Engineer: The site on this MaoC-like domain-containing protein mixes tyrosine rings, polar loop residues, exposed backbone and scattered charges. How does a nanobody cover those rings without burying polar groups that then lack a partner?

The target sequence is: MTHEYTPNTYVFDELTIGQSYEFTRVIKDTDIKIFSELTGDRNPLHVDSEYARTTQFGGVVAHGMLVSSLFSTLVGMYLPGKYCLYLSQDLQFRNPLRPNEEVRVHGKIISKHASLRIIEIRTVVFGANDKVMVDGLAKVKVLK

The starting nanobody is: EVQLVESGGGLVQAGGSLRLSCVASGISFSHYNLAWYRQPPGNERDWVATINEGGKGIADSVKGRFTVSRDNAKNTLYLQMNSLEPEDTATYYCWDSHTHIWGQGTLVTVSS

The two are predicted to dock like this:
């Protein structure tokens, strides 16, 4: 996890296609509870272990949107960081994440539009053994 | 005044190794994003590697051969370059997120 409110400060001309960044995170069962309370998404799949055990998943799983929220950290803190304007995020939920599993959050710049000052970032959350949990594309304007 | 000074470049045979250093004065690197870029002769500057406290990145073209690291006590960013190839010939620059200043660079020449 990044420390203490010091985002990266990339300006547009410092960013290049193929540039990447990754970090690790654990989504704890307590994070799932906080997300449920914050958003109101109390679907039993995420919050009721008895119900979740009866499903194809065999237990509670993290909200796909909670797992995807880690892309906000990637874009807002690291690539590009402070000078970002997050325009859009496409998401595909590939595999469910169980509580307390470690993930690796990866972003790679795949395109750069100089006149618009927009970068496109392929965003992926990997679970164990590089299994893809969430896959998507961010479009971000770089304000400086 | 803030300065970034790259060193460790030179002439090396293909397959060889070099370690580049970037020392900062006037600031502490400890909480900032640090990066190496390179500019091959006659080409644009290109990203090589990034490191900060939370994570890292390395360009596909050098993955497995180059390793980025930092020593916060010495206020120094490193690039360990192994298995060097002629296409790695470039001027190497360090950069940090605090200053946005580029150093003068250090030239690496890899002979075949």
């Amino acid at each position: 996890m990044t420390h203490e409110y010091t985002p990266n400060t990339y300006v547009f001309d410092e960013l290049t296609i193929g540039q990447s960044y990754e970090f690790t995170r654990v989504i704890k069962d307590t994070d799932i509870k906080i997300f449920s309370e914050l958003t109101g998404d109390r679907n039993p799949l995420h919050v009721d272990s008895e119900y979740a055990r009866t499903t194809q998943f065999g237990g509670v799983v993290a909200h796909g949107m909670l797992v995807s929220s880690l892309f906000s950290t990637l874009v807002g803190m690291y690539l590009p960081g402070k000078y970002c304007l997050y325009l859009s995020q496409d998401l595909q939920f590939r595999n469910p994440l169980r509580p307390n599993e470690e993930v690796r959050v990866h972003g790679k710049i795949i395109s750069k539009h100089a006149s618009l000052r927009i970068i496109e970032i392929r965003t992926v959350v990997f679970g164990a053994n590089d299994k893809v949990m969430v896959d998507g594309l961010a479009k971000v304007k770089v304000l400086k | 005044e803030v300065q970034l000074v790259e060193s460790g470049g030179g002439l090396v045979q293909a397959g060889g190794s070099l370690r580049l250093s970037c020392v900062a004065s006037g600031i502490s690197f400890s909480h900032y994003n640090l990066a190496w870029y390179r500019q091959p002769p006659g080409n644009e500057r290109d990203w090589v590697a990034t490191i900060n406290e939370g994570g890292k990145g390395i360009a596909d073209s050098v993955k497995g051969r180059f390793t980025v690291s930092r020593d916060n006590a010495k206020n120094t960013l490193y690039l360990q370059m192994n298995s060097l190839e002629p296409e790695d010939t470039a001027t190497y620059y360090c950069w940090d997120s605090h200053t946005h200043i580029w150093g003068q660079g250090t030239l690496v020449t890899v002979s075949s």

Analyst: Every structure here is a computer model, and every binding effect is predicted from such models rather than measured. Numbering runs sequentially along each chain, not by an antibody scheme. At the start, the binder's CDR2 lies along target Tyr21 and Glu22, its CDR3 meets target Thr9, Tyr10 and Glu14, and its framework adds further contacts.

Engineer: Taking that design as the parent, what does p.Trp95Ser in CDR3 do?

Analyst: Predicted affinity is higher, and this mutant becomes the parent. The tryptophan packs against target Tyr10 and Glu14 and hydrogen-bonds to the latter, while serine makes no lasting contact. Its neighbors adjust: binder Ser97 settles against Tyr10, and His98 bonds to the backbone of target Thr9 as His100 lets go of that residue. Removing the bulky ring may let the loop sit more comfortably.

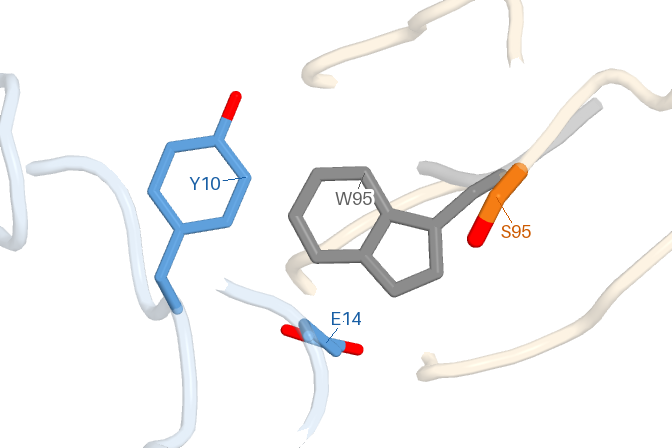
The p.Trp95Ser edit beside target Tyr10 and Glu14, with the old side chain gray, the new one orange and target residues blue. Throughout, dashed lines are the polar contacts of just the one model drawn; only those that persist from model to model count as bonds in the text.

Engineer: And p.Thr50Asp in CDR2?

Analyst: It is computed to be strongly unfavorable. In this parent the threonine only grazes target Tyr10, whereas aspartate hydrogen-bonds to it. That bond may not repay the cost of taking a polar group out of water and into the interface.

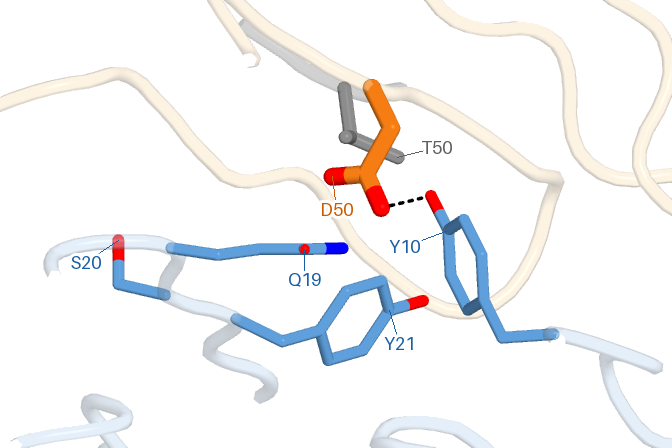
The p.Thr50Asp edit with target Tyr10, Gln19, Ser20 and Tyr21.

Engineer: What about p.Gly55Gln, further along that loop?

Analyst: Predicted affinity is much lower. The glycine's backbone hydrogen-bonds to target Tyr21, and with glutamine no reliable binding arrangement emerges. Glycine allows close approaches and backbone angles that other residues resist, and either could matter here.

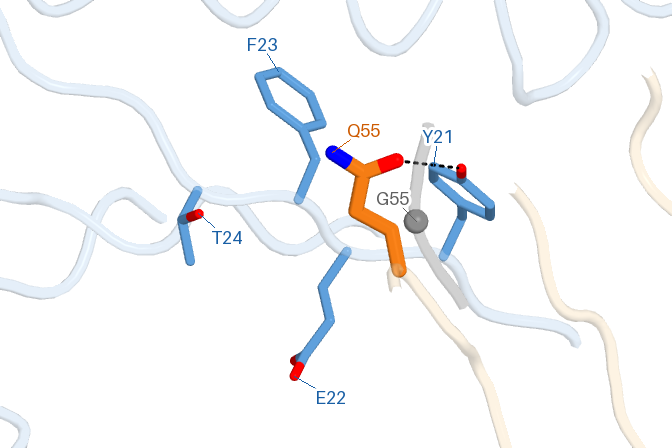
The p.Gly55Gln edit near target Tyr21, Glu22 and Phe23.

Engineer: How does p.Ser97Gly in CDR3 fare?

Analyst: This mutant has far lower predicted affinity. Glycine keeps the backbone hydrogen bond to target Thr9 but lacks serine's packing against target Tyr10. A small side chain may help hold the loop in shape, while glycine leaves it looser.

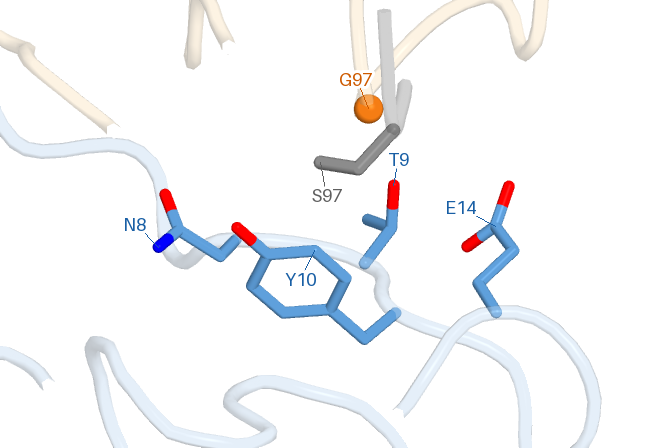
The p.Ser97Gly edit with target Asn8, Thr9 and Tyr10.

Engineer: What happens with p.Asp96Tyr and p.His100Arg together in CDR3?

Analyst: The pair is computed to be highly unfavorable. In the parent, Asp96 brushes target Glu14, while His100 hydrogen-bonds to Glu14 and packs against it and target Val11. The mutant's placement is too uncertain to describe new contacts, and this result alone cannot divide the blame.

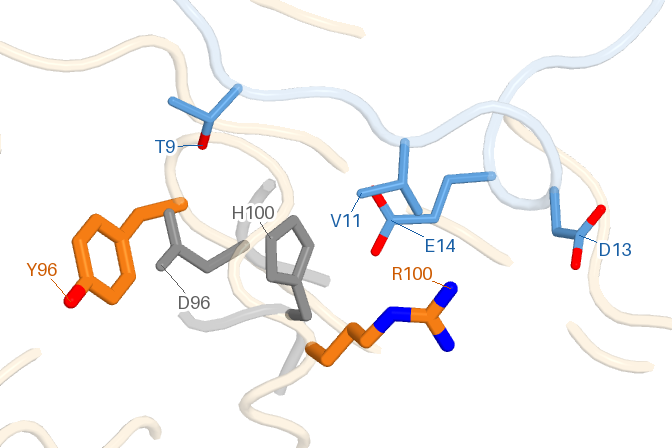
The p.Asp96Tyr and p.His100Arg edits near target Thr9, Val11, Asp13 and Glu14.

Engineer: What does p.Gly54Arg in CDR2 bring?

Analyst: Much higher predicted affinity, so it joins Ser95 in the parent. Glycine makes only glancing contact with target Tyr21, Phe23 and Tyr78. Arginine packs against target Tyr5 and Tyr78, and binder His98 gains a hydrogen bond to the backbone of target Thr6. A long side chain ending in a flat, positive group suits aromatic rings, which plausibly explains the gain.

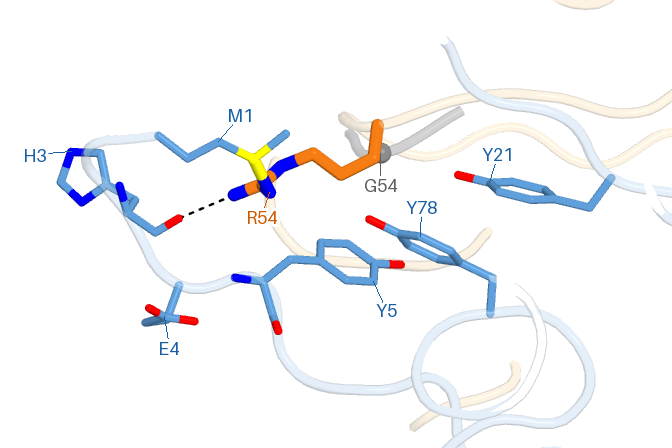
The p.Gly54Arg edit with target Tyr5, Tyr21 and Tyr78.

Engineer: And p.His100Arg by itself, on this parent?

Analyst: Predicted affinity is essentially unchanged, so the edit is not kept. Histidine's hydrogen bond to target Glu14 becomes a salt bridge, and arginine also bonds to the backbone of target Thr9. Meanwhile binder His98 trades its bond to target Thr6 for one to Asn8. The gains and losses may simply cancel. Tolerance of arginine here hints that Tyr96 is the trouble in the earlier pair, though the parents differ.

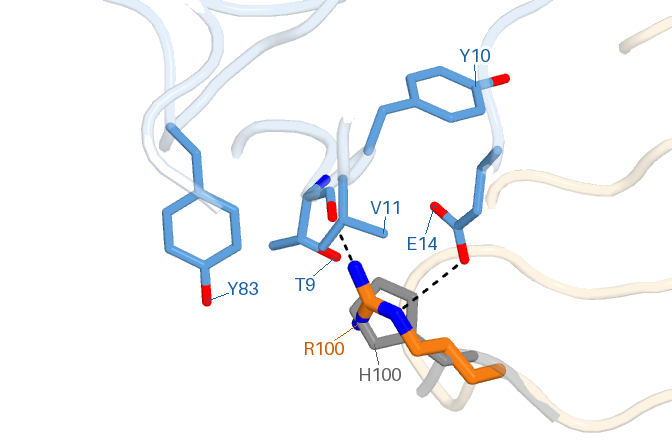
The p.His100Arg edit with target Thr9, Val11 and Glu14.

Engineer: How about p.Asn52Asp in CDR2?

Analyst: That edit is computed to be unfavorable. Asparagine packs against and hydrogen-bonds to both target Tyr5 and Tyr21, but aspartate holds only Tyr21. Binder Glu53 and Arg54 also lose their packing on Tyr5. The shapes are similar, so the amide, which can both donate and accept hydrogen bonds, seems to help join the two rings.

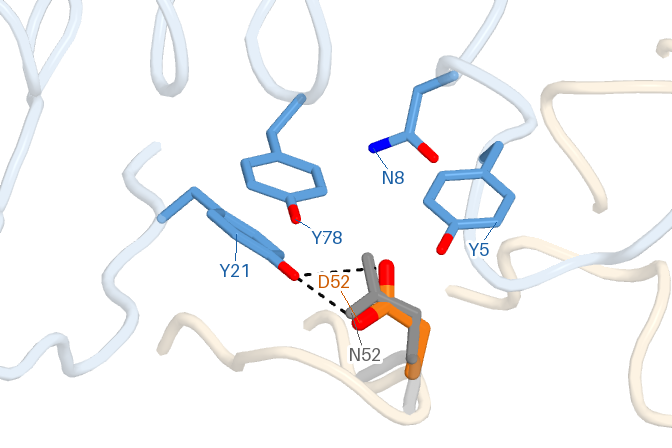
The p.Asn52Asp edit with target Tyr5, Asn8, Tyr21 and Tyr78.

Engineer: What is the result for p.Thr50Asn?

Analyst: Far lower predicted affinity. Asparagine replaces threonine's faint contacts with a hydrogen bond to target Tyr10, but binder Asn52 loses its hold on target Tyr5. Since neutral asparagine fares poorly just as aspartate does, charge alone cannot be the explanation. Threonine's compact, branched shape may fit better than either.

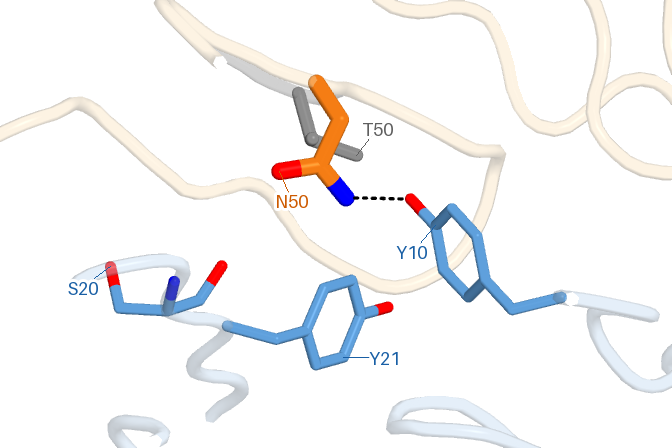
The p.Thr50Asn edit with target Tyr10, Ser20 and Tyr21.

Engineer: And p.Asn52Gly combined with p.Arg54Gly?

Analyst: Together they are computed to be very unfavorable. The parent's two side chains engage target Tyr5, Tyr21 and Tyr78, whereas the glycines merely skim Tyr21 and nearby residues. Binder Glu53 also comes off Tyr5. Losing this aromatic patch is the likely cost, but the mutant undoes an earlier gain at 54, so the share due to Gly52 is unknown.

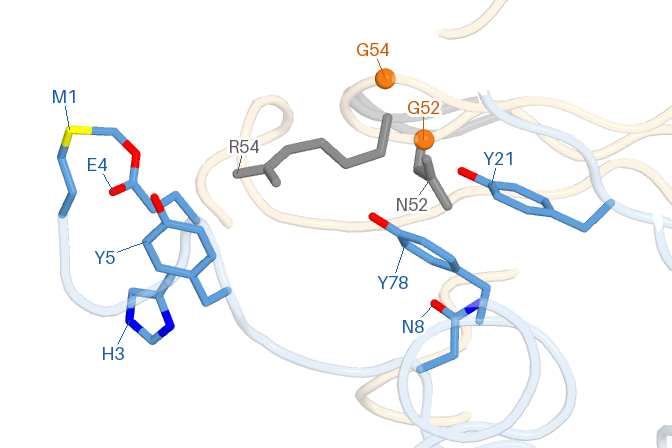
The p.Asn52Gly and p.Arg54Gly edits with target Tyr5, Tyr21 and Tyr78.

Engineer: What about p.Tyr32Gly in CDR1 together with p.His100Arg?

Analyst: Predicted affinity is higher, and both edits enter the parent. Arg100 replaces histidine's hydrogen bond to target Glu14 with a salt bridge and bonds to both the backbone and side chain of target Thr9. Binder His98 shifts from packing on target Asn8 to hydrogen-bonding with it. Arginine alone makes no clear difference on the same parent, so Gly32 appears to contribute, independently or in concert with it. Its contacts do not show how, since tyrosine and glycine both scarcely reach target Tyr5.

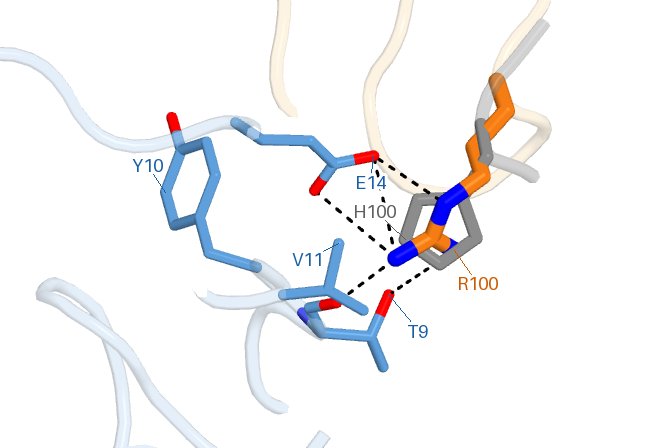
The p.His100Arg edit of this mutant with target Thr9, Tyr10, Val11 and Glu14.

Engineer: How does p.Ser97Leu compare?

Analyst: Its predicted affinity is much lower. Serine now only lightly touches target Thr9 and Tyr10, while leucine bonds to Thr9 through its backbone and packs against Tyr10. However, binder Asn33 loses its hydrogen bond to Tyr10, and Asn52 loses target Tyr5. The extra bulk may displace useful contacts. With glycine also disfavored, this position seems to suit a small side chain.

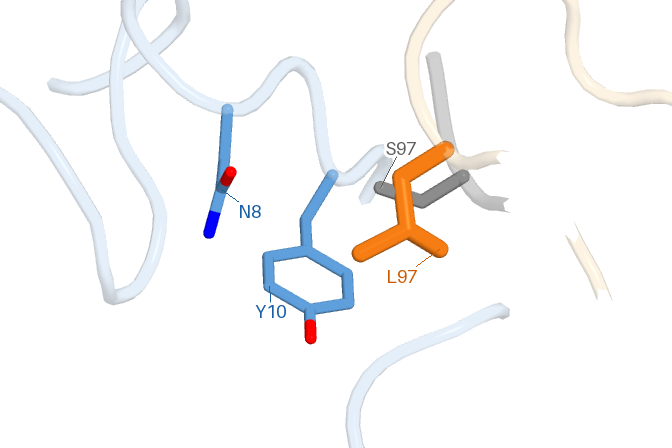
The p.Ser97Leu edit with target Asn8 and Tyr10.

Engineer: And next door, p.His98Phe?

Analyst: The computed effect is strongly unfavorable. Histidine packs against target Tyr5 and hydrogen-bonds to target Asn8 and the Thr6 backbone. With phenylalanine, the model gives no dependable placement. It keeps an aromatic ring but has no ring nitrogens, so the missing hydrogen bonds are a reasonable suspect.

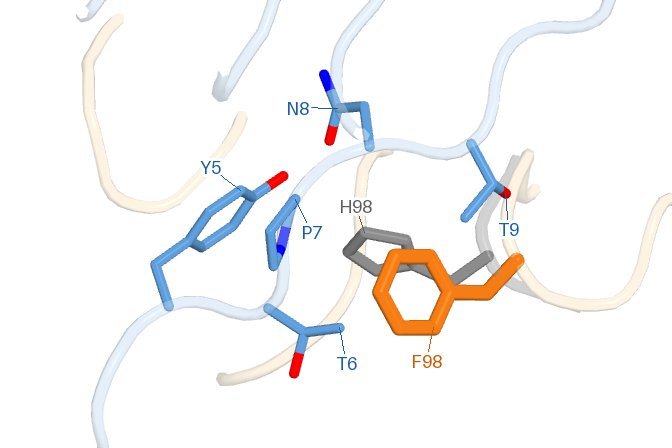
The p.His98Phe mutant laid onto the parent's pose, with target Tyr5, Thr6 and Asn8.

Engineer: What do p.Asn52Thr and p.Ile58Tyr do together in CDR2?

Analyst: They give far lower predicted affinity. Thr52 keeps target Tyr21 and packs against Tyr78, but lacks asparagine's contacts with target Tyr5. Tyr58 makes a backbone hydrogen bond to target Ser20, which isoleucine hardly meets. Elsewhere, binder His98 leaves Tyr5, and Asn33 swaps target Tyr10 for the Thr6 and Pro7 backbone. Neither edit is isolated, although every replacement tried at 52 gives up Tyr5.

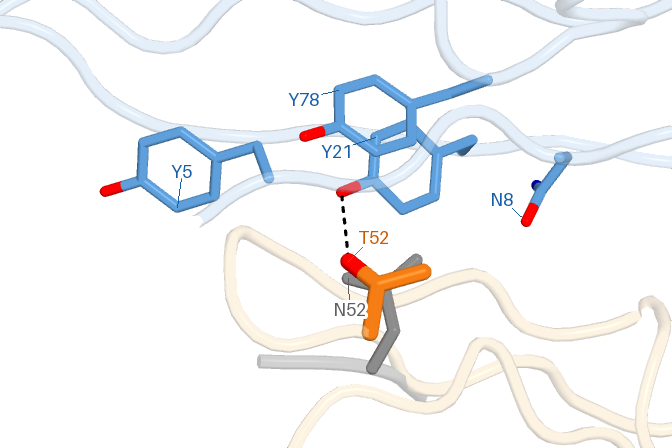
The p.Asn52Thr edit of this mutant with target Tyr5, Tyr21 and Tyr78.

Engineer: What about p.Gly57Pro, also in CDR2?

Analyst: It is computed to be highly unfavorable. Glycine has only slight contact with target Ser20 and Tyr21, and the proline mutant yields no trustworthy arrangement. Proline restricts the backbone and removes an amide hydrogen, which could disturb the adjacent bond between binder Lys56 and target Glu22.

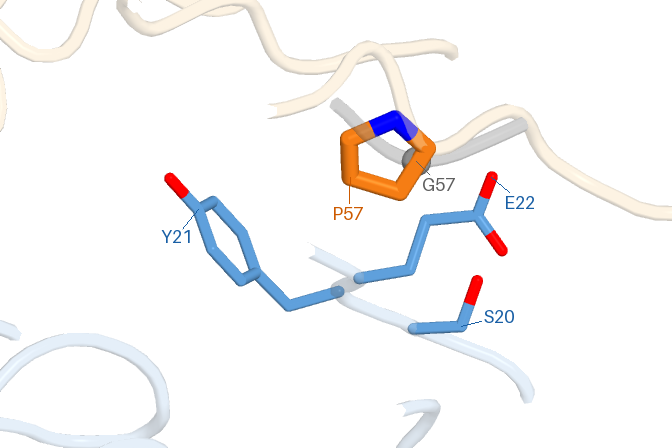
The p.Gly57Pro edit near target Ser20, Tyr21 and Glu22.

Engineer: And p.Gly55Leu?

Analyst: Predicted affinity is far lower. Glycine bonds through its backbone to target Tyr21, while the leucine mutant cannot be placed with confidence. Polar glutamine and nonpolar leucine fare alike, suggesting that the constraint is space or backbone geometry.

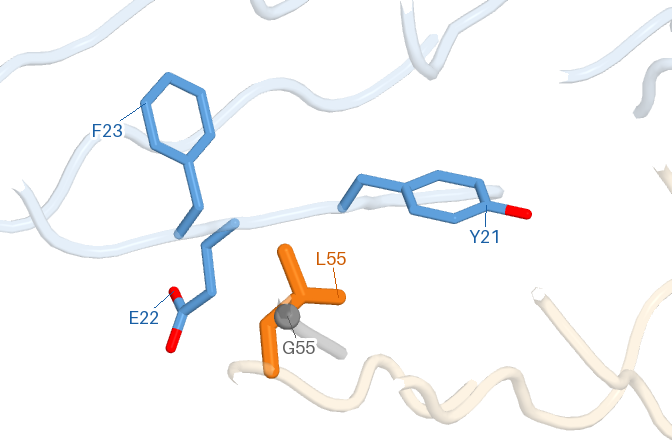
The p.Gly55Leu edit near target Tyr21, Glu22 and Phe23.

Engineer: Which design comes out best overall?

Analyst: The one carrying p.Tyr32Gly, p.Gly54Arg, p.Trp95Ser and p.His100Arg. Its predicted affinity is much higher than that of the starting nanobody, and its interface is modelled with confidence.

Its sequence is: EVQLVESGGGLVQAGGSLRLSCVASGISFSHGNLAWYRQPPGNERDWVATINERGKGIADSVKGRFTVSRDNAKNTLYLQMNSLEPEDTATYYCSDSHTRIWGQGTLVTVSS

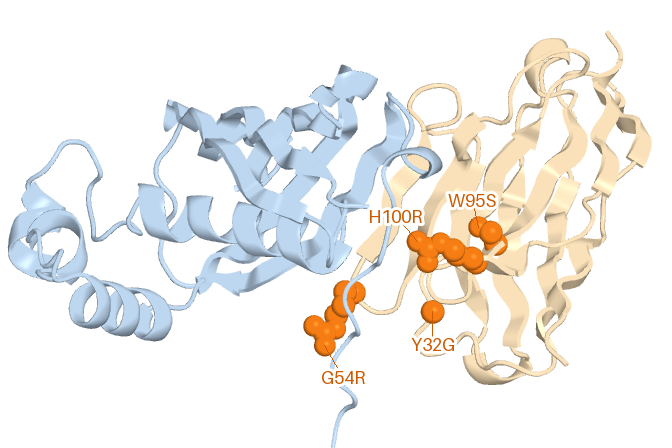
The whole final complex, with the target pale blue, the binder pale orange and side chains that differ from the start as orange spheres.

Engineer: So what does this target want from a binder?

Analyst: The predictions favor engaging target Tyr5, Tyr21 and Tyr78 with a neutral amide at binder position 52 and a long, positive arginine at 54. They favor a hydrogen-bonding ring at 98, where histidine meets target Tyr5, Thr6 and Asn8. Arginine at 100 holds target Thr9 and Glu14, but shows a benefit only alongside Gly32.

They also favor glycine at 55 and 57, flanking the backbone bond from binder Lys56 to target Glu22, with serine at 95 and 97 and threonine at 50. Three untested binder residues support the modelled interface: Asn33 bonds to target Asn8 and Tyr10, Trp47 covers target Gly18 to Ser20, and Asp60 pairs with target Lys108.

The predictions disfavor bulk at 55, 95 or 97, glycine at 97, proline at 57, aspartate or asparagine at 50, and loss of the polar ring at 98. Above all, they warn against gaining a local contact while loosening the binder's hold on target Tyr5.